A methionine on an exposed strand is the most distinctive residue of this site, which also spans neighboring helices and loops. The target was a DUF4468 domain-containing protein from Flavobacterium, and the binder a 74-residue minibinder. Every structure, gain, loss and tie described here was estimated by computation, not measured.

Target: MKKTIITFVIALFTGFCATSQTKFDLPQDIKLKTESDYVKYENDIVSATKWLEETDLDKETDKRKQIDAFVINWVSGTPTITVEMNSSIMKLYGKNNELLVLYMGSYSSYFIENKNADKTSAIKAGLVSMINVYKKGISIKKNKEMEKVIEALDQNKLDEYITKNFG

Starting binder: MTEEERREARRKGRKLARKILRYIRDTVEEAPVVDEPVVQFGLSIDDEGRVLIPFPPEAAGYASIYEVEDYLAE

Predicted structure:
């Protein structure tokens, strides 16, 4: 048996930009009439949702309103993805309406990036996005149900939480 | 599920749907970034009180356009 030792050098400079904030600018002249219109903007939805999650809630608030409206228009009318919600989501976002947009956007983004994903994985992506913004605590009202789901995540029990509360 | 349990679940689902629809409308109207904003809400409520957005046409046998129109009429 003969072994060939191959020295493999991986250039990691492309990962350096991981510390940068996601940049996103709204497309101009957005029309959402046909299925192909919705498909056209799918990558923009992913980028917009990342921007909403990464940009602090007290920053660029006028731009945030525009991006929120873009995501909401798309999610409300798209023929390509159906977002499922129950009263558990209502308890989680509570008085924090931005968490609802993050859930809907991140749920949708997960399906856009993972064509054959199951619903549980999309719910998990939505919850993780809500948790990430809630934990920053910027412009966020305290919510007991969010504290419970955060504890479940910290204990590696988020999948059990989803099974119990989202069936 | 008993008929009473189904009615209660759907009542909770309607409450959730109303909150979501109001938020959608308020958000879209606050920042009109789409030239022709979404004028129809594909939303349904199933027998377990789950809200589906948008409602896929294949599942139109549950909560109907009529329930969406009822919520918009509030």
């Amino acid at each position: 048996m003969k072994k060939t030792i191959i020295t493999f050098v991986i250039a990691l400079f492309t990962g350096f930009c991981a510390t940068s904030q996601t940049k996103f600018d709204l497309p101009q002249d957005i029309k959402l009439k046909t299925e192909s219109d919705y498909v056209k903007y799918e990558n923009d939805i992913v980028s917009a949702t990342k921007w909403l999650e990464e940009t602090d809630l007290d920053k660029e608030t006028d731009k945030r309103k525009q991006i929120d409206a873009f995501v909401i228009n798309w999610v409300s009318g798209t023929p390509t993805i159906t977002v499922e919600m129950n009263s558990s989501i209502m308890k989680l976002y509570g008085k924090n309406n931005e968490l609802l947009v993050l859930y809907m956007g991140s749920y949708s983004s997960y399906f856009i990036e993972n064509k054959n994903a199951d619903k549980t994985s999309a719910i998990k992506a939505g919850l993780v996005s809500m948790i990430n913004v809630y934990k920053k605590g910027i412009s966020i009202k305290k919510n007991k149900e969010m504290e419970k789901v955060i504890e479940a995540l910290d204990q590696n029990k988020l999948d059990e939480y989803i099974t119990k509360n989202f069936g | 599920m008993t008929e009473e349990e189904r009615r209660e679940a759907r009542r909770k689902g309607r409450k959730l749907a109303r909150k979501i629809l109001r938020y959608i409308r308020d958000t879209v109207e606050e920042a009109p970034v789409v030239d022709e904003p979404v004028v129809q809400f594909g939303l349904s409520i199933d027998d377990e009180g789950r809200v589906l957005i948008p409602f896929p046409p294949e599942a139109a046998g549950y909560a109907s356009i009529y329930e969406v129109e009822d919520y918009l009429a509030e």

The binder began with its first helix against the target's Ile72, Met90 and Leu100, the following loop near Ile30 and Lys33, and its second strand paired with Val83 and Met85. Below, substituted residues are the binder's, and their contact partners are the target's.

## Design 1: Y23W/L52P

Tyr23 lay against Ile72, Asn97, Leu100 and Val101, and Leu52 against Thr82 and Glu84. This design ranked worse than the start. Trp23 additionally reached Met104, but Pro52 only grazed the target. Proline lacks a backbone NH and suits strands poorly, making it the likelier culprit.

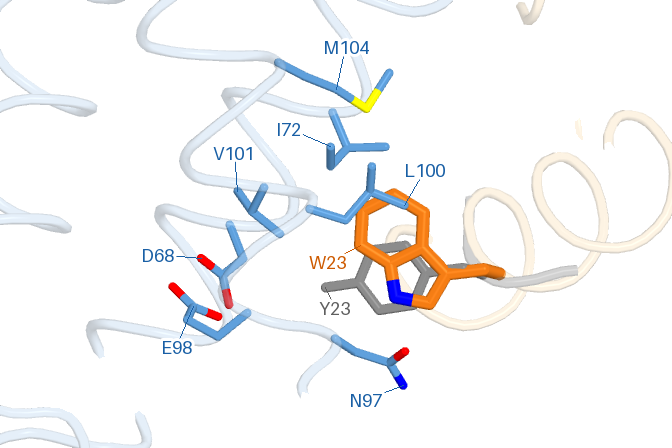
Y23W near the target's Ile72, Leu100 and Met104, with the old side chain gray, the new one orange and target residues blue. The close-ups each come from a single predicted structure, whose polar contacts are dashed; a bond that most other predictions lack is treated as absent in the text.

## Design 2: I20A/T27V/E36D/Y62P

Ile20 touched Met85, Thr27 sat against Asp68, Ala69 and Ile72, Glu36 formed a salt bridge with Lys33, and Tyr62 had no lasting contact. The ranking was essentially unchanged, and the start remained the running best. Ala20 made only faint contacts and Pro62 stayed clear. Val27 and Asp36 kept their predecessors' partners, probably because they preserve shape and charge, respectively.

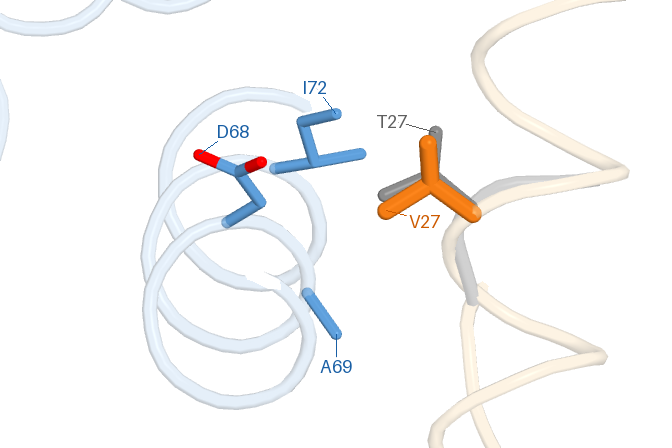
T27V beside the target's Asp68, Ala69 and Ile72.

## Design 3: I20V/E36R

Ile20 again started on Met85, and Glu36 on Lys33. The modelled interface improved, making this the running best. Val20 touched Leu100 instead, while Arg36 lay along Leu32 and hydrogen-bonded to the side chains and backbones of Asn73 and Ser76. Arginine's reach and multiple donors plausibly outweighed the lost salt bridge, though neither substitution was tested alone.

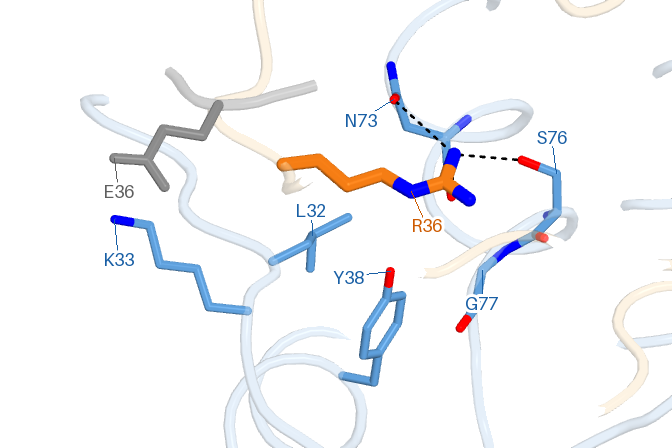
E36R among the target's Leu32, Lys33, Asn73 and Ser76.

## Design 4: L16Y/V34T/D35N/P37G

Leu16 contacted Met85, Asn86 and Met90, and Val34 nestled among Ile30, Leu32, Phe70 and Asn73. Asp35 made backbone hydrogen bonds to Ile30 and Leu32 and salt bridges to Lys31 and Lys33, the latter also touched by Pro37. The combination was predicted to diminish binding sharply. Tyr16 lay against Ser87 and Met90, Thr34 kept only Ile30, Asn35 disengaged and Gly37 scarcely reached Lys33. Losing nonpolar surface, charge and rigidity together probably loosened the loop.

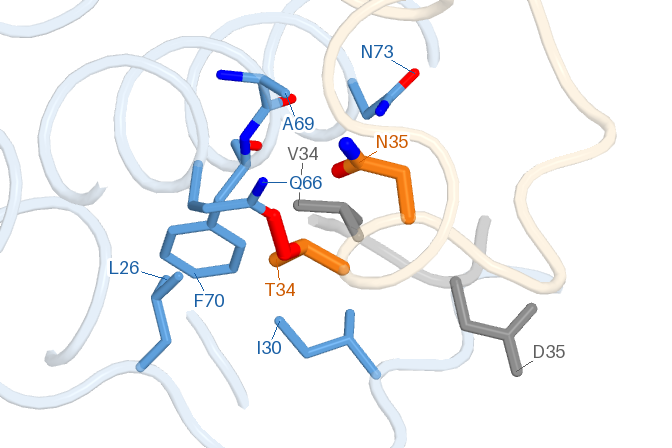
D35N/V34T near the target's Ile30, Phe70 and Asn73, with the old binder laid onto the new pose.

## Design 5: I24S/V51F

Ile24 rested on Ile72 and Ser76, while Val51 paired its backbone with Met85. By the model, this variant was less likely to bind. Phe51 kept the pairing and added contacts with Met85, Asn86 and Met90, but the binder's Leu16 lost the first two, suggesting competition for space. Ser24 was apparently too small to cover Ile72.

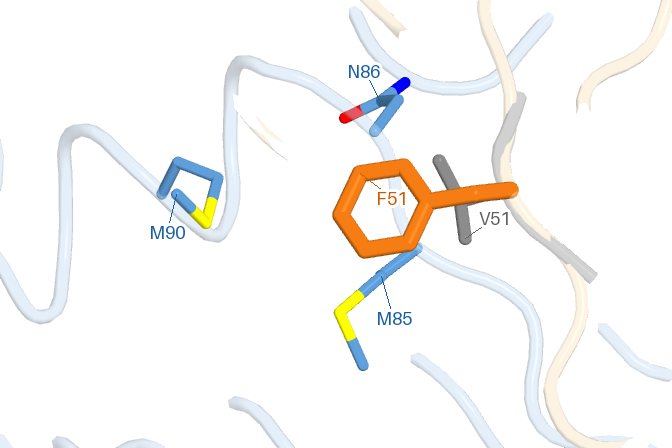
V51F beside the target's Met85, Asn86 and Met90.

## Design 6: K12Y/L52K

Lys12 brushed Ser87, and Leu52 lay over Thr82 and Glu84. The ranking held about level, so design 3 remained the running best. Tyr12 settled against Ser87, and Lys52 kept both partners without forming a salt bridge. Lysine's long aliphatic stem can probably stand in for leucine here.

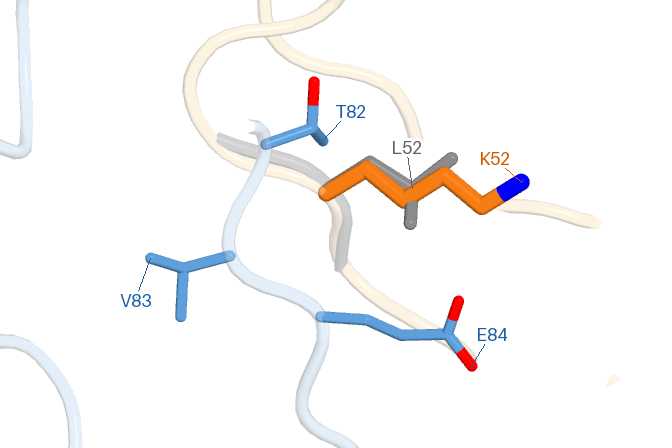
L52K over the target's Thr82, Val83 and Glu84.

## Design 7: L16M/I53L

Leu16 touched Met85, Asn86 and Met90, while Ile53 contacted Ser76 and paired with Val83's backbone. The modelled interface deteriorated. Met16 traded Met85 for Ser87, and Leu53 added Met85 to its existing contacts. The binder's Val20 lost Leu100 and its Tyr23 lost Ile72, so the helix may have been less well seated.

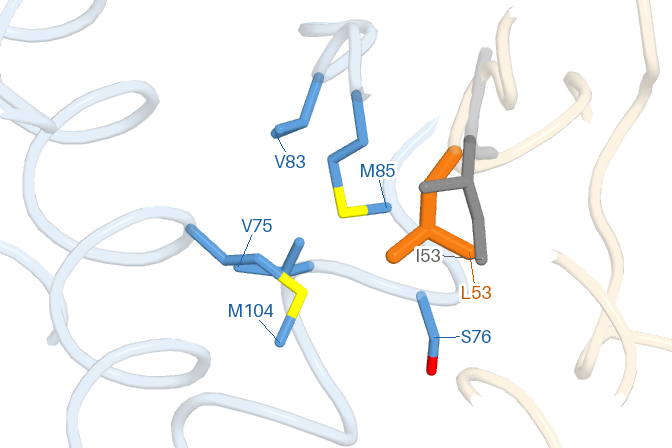
I53L near the target's Ser76, Val83 and Met85.

## Design 8: T27L/Q40Y/G49Y/V51M

Thr27 sat against Asp68, Ala69 and Ile72, and Gln40 hydrogen-bonded to Lys33's backbone and to Tyr38. Gly49 skimmed Met85 and Asn86, and Val51 paired with Met85. This design ranked far worse, and the pose shifted. Leu27 kept its partners, but Tyr40 only brushed Ser76, and Tyr49 and Met51 held no stable contact. The added bulk may have pushed the paired strands apart.

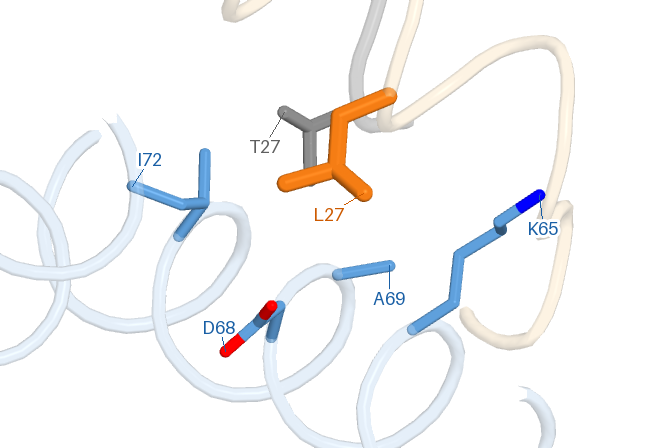
T27L beside the target's Lys65, Asp68, Ala69 and Ile72.

## Design 9: V20L/E30A

Val20 touched Leu100, and Glu30 formed a salt bridge with Lys65. Predicted binding stayed about the same, and neither substitution was kept. Leu20 reached Met85 and Met104, while Ala30 left the interface. Either the salt bridge was worth little, as is common for exposed ones, or leucine compensated.

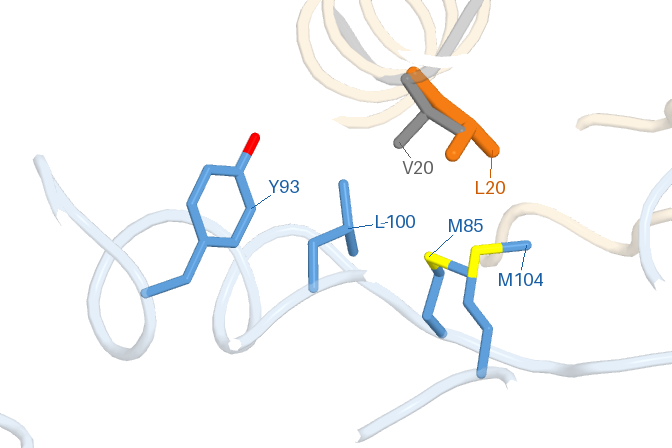
V20L among the target's Met85, Tyr93, Leu100 and Met104.

## Design 10: P37L/I53V

Pro37 leaned on Lys33, and Ile53 met Ser76 and Val83. The pair was predicted to destabilize the complex severely. The binder could not be placed reliably, so there are no contacts to explain the result. Lost loop rigidity is one possibility.

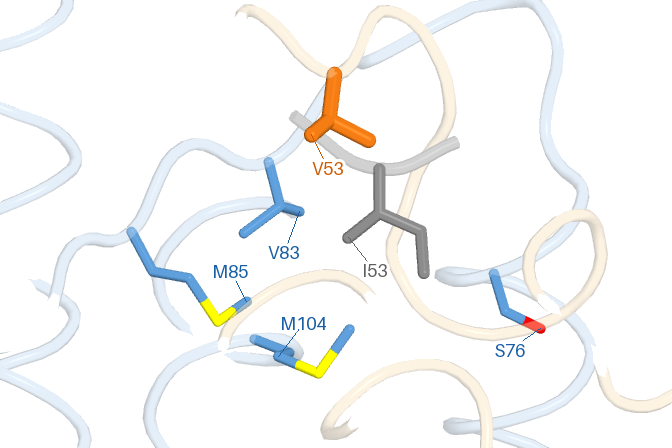
I53V near the target's Ser76, Val83 and Met85, with the variant laid onto the earlier design's pose.

## Design 11: L16M/Q40A

Leu16 lay against Met85, Asn86 and Met90, and Gln40 hydrogen-bonded to Lys33 and Tyr38. The result ranked worse. Ala40 could not make those bonds, and Met16 again swapped Met85 for Ser87. As in design 7, the binder's Tyr23 lost Ile72, hinting that methionine at 16 unsettled the helix.

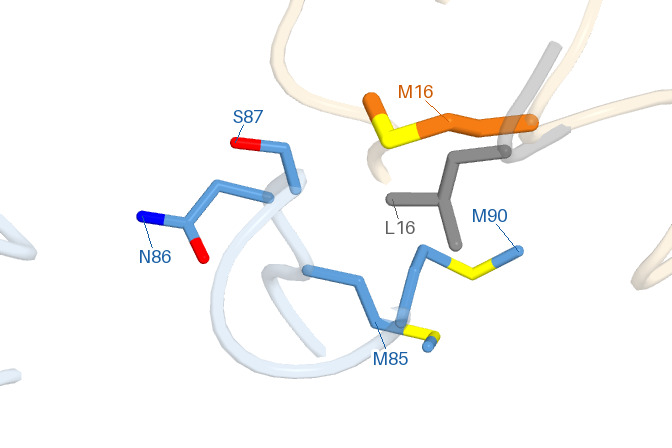
L16M beside the target's Met85, Asn86, Ser87 and Met90.

## Design 12: I24K/E30I/V33I/R50H

Ile24 covered Ile72 and Ser76, and Val33 touched Leu26 and Gln66. Glu30 and Arg50 formed salt bridges with Lys65 and Glu84, respectively, though Arg50 also sat near the like-charged Lys119. These substitutions were predicted to diminish binding. Lys24 hydrogen-bonded to Asn73 and Ser76, and His50 to Glu84 and Asn86. Ile30 of the binder spread over Lys65, Gln66 and Ala69, while its Ile33 moved to the target's Ile30, Leu32 and Asn73. The gains perhaps failed to repay losing both salt bridges and the nonpolar contact at 24.

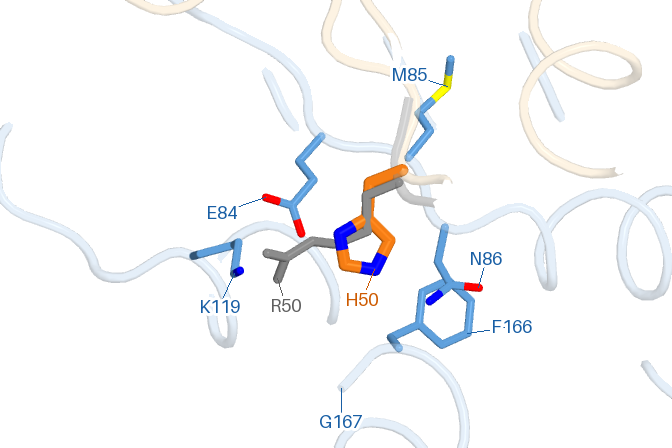
R50H near the target's Glu84, Asn86 and Lys119.

## Design 13: K19F/T27S/D35G/R36N

Lys19 touched Met90, and Thr27 met Asp68, Ala69 and Ile72. Asp35 held the stretch from Ile30 to Lys33, and Arg36 bonded to Asn73 and Ser76. The modelled interface deteriorated badly. Phe19 found Tyr93, Asn97 and Leu100, but Ser27 and Asn36 made only glancing contacts and Gly35 detached. As in design 4, losing the loop's anchors was a likely cause.

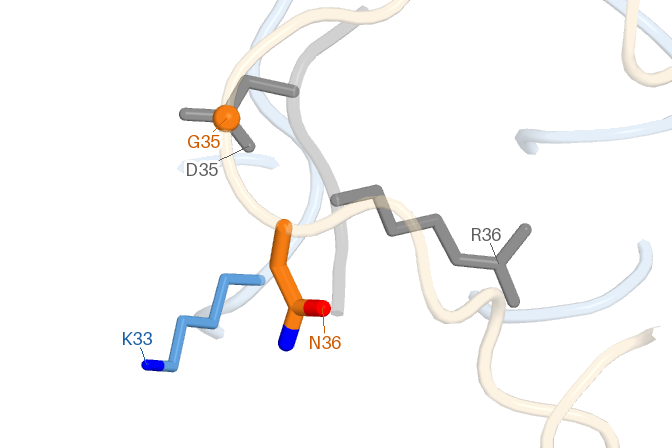
R36N/D35G near the target's Lys33, with the old binder laid onto the new pose.

## Design 14: L16Q/Q40P/R50E/P54T

Leu16 contacted Met85, Asn86 and Met90, Gln40 bonded to Lys33 and Tyr38, and Arg50 paired with Glu84. Pro54 lay on Ser76, Gly77 and Thr78, with a backbone hydrogen bond to Thr82. This set was predicted to boost binding and became the running best.

The pose shifted. Gln16 and Glu50 both hydrogen-bonded to Ser87, with Gln16 still touching Met90. Pro40 rested on Ser76, and Thr54 made only light contact. The strand pairing slid by two residues, so the binder's Val51, Ile53 and Phe55 now paired with the target's Ser87, Met85 and Val83. Removing Pro54 may have allowed this longer pairing, but no substitution can be credited alone.

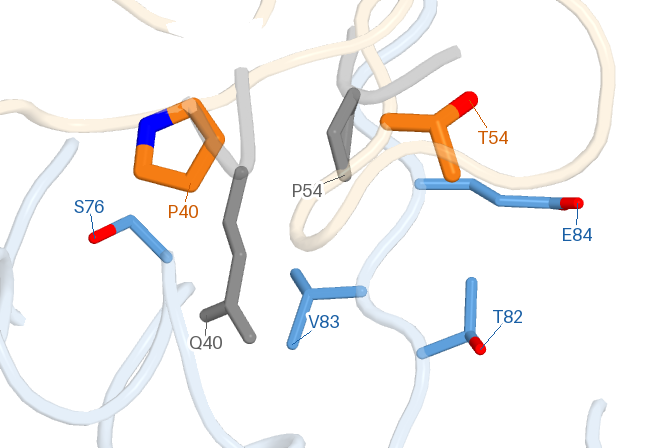
P54T/Q40P near the target's Ser76, Thr82, Val83 and Glu84, with the old binder laid onto the new pose.

## Design 15: V20K/V39A/P40A/E58D

Val20 now lay against Met90 and Tyr93, Val39 and Pro40 against Ser76, and Glu58 against Thr82, near the like-charged Glu84. The model judged this variant less likely to bind than design 14. Lys20 kept its partners and bonded to Gly94's backbone, but both alanines scarcely reached Ser76 and Asp58 lost contact. Shorter loop side chains, or a charge in a nonpolar patch, could be responsible.

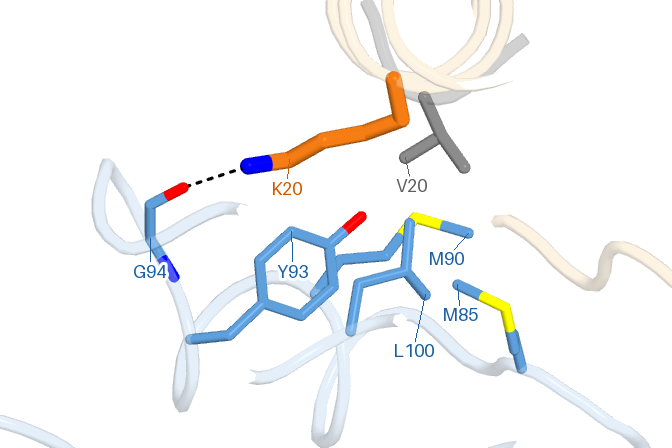
V20K among the target's Met90, Tyr93 and Gly94.

## Design 16: Q16F/T54P

Gln16 hydrogen-bonded to Ser87 and touched Met90, while Thr54 skimmed Thr82, Val83 and Glu84. The changes were predicted to destabilize the complex. Phe16 kept Met90 but could not make the hydrogen bond. Pro54 touched as lightly as threonine had, without regaining its earlier contacts, and may have strained the strand.

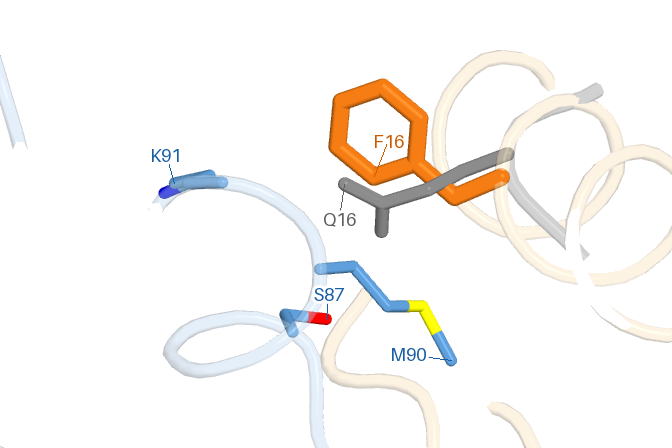
Q16F beside the target's Ser87, Met90 and Lys91.

## Design 17: T27V/V39A

Thr27 sat against Asp68, Ala69 and Ile72, and Val39 against Ser76. This design ranked worse. Val27 kept the same partners, whereas Ala39 largely lost Ser76. T27V had been part of a neutral design and V39A of a poorer one, which points to the alanine, although the neutral result came in the earlier pose.

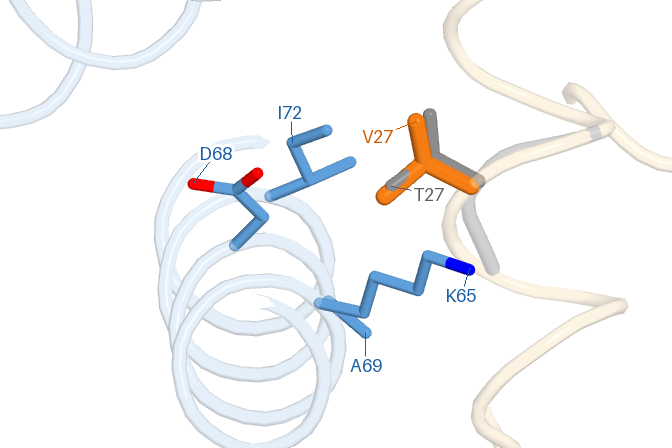
T27V near the target's Lys65, Asp68, Ala69 and Ile72.

## What the target wants

Design 14 was the best overall. It carried L16Q/I20V/E36R/Q40P/R50E/P54T, ranked better than the start and had a confidently predicted interface.

Final binder: MTEEERREARRKGRKQARKVLRYIRDTVEEAPVVDRPVVPFGLSIDDEGEVLITFPPEAAGYASIYEVEDYLAE

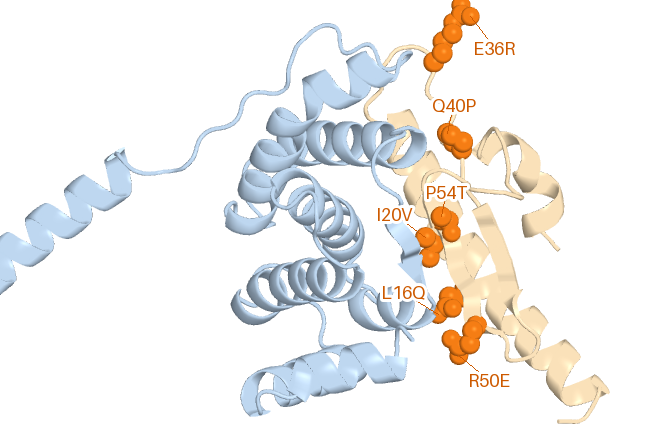
The final complex, with the target pale blue, the binder pale orange and side chains that differ from the start as orange spheres.

The predictions favor a binder strand paired along the target's Val83, Met85 and Ser87, with nonpolar Val51, Ile53 and Phe55 covering Met85, Met90 and Met104. Beside Ser87, they favor hydrogen-bonding side chains such as the binder's Gln16 and Glu50.

On the binder's helix, they favor a modest nonpolar residue at 20, tyrosine at 23 against the target's Leu100, and isoleucine at 24 and a threonine-sized residue at 27 against its Ile72. In the loop, valines at 33 and 34 cover the target's Leu26, Ile30, Leu32 and Phe70, and positions 39 and 40 appear to need more bulk than alanine to reach Ser76. The binder's Asp35 and Arg36 anchored the earlier pose but were not among the final interface's main contacts.

The predictions disfavor proline at binder positions 52 or 54 in the final strand, aromatics or methionine at 16, polar residues at 24, bulkier residues at 51, and changing several loop anchors at once. Because substitutions always came in groups, each preference remains an inference.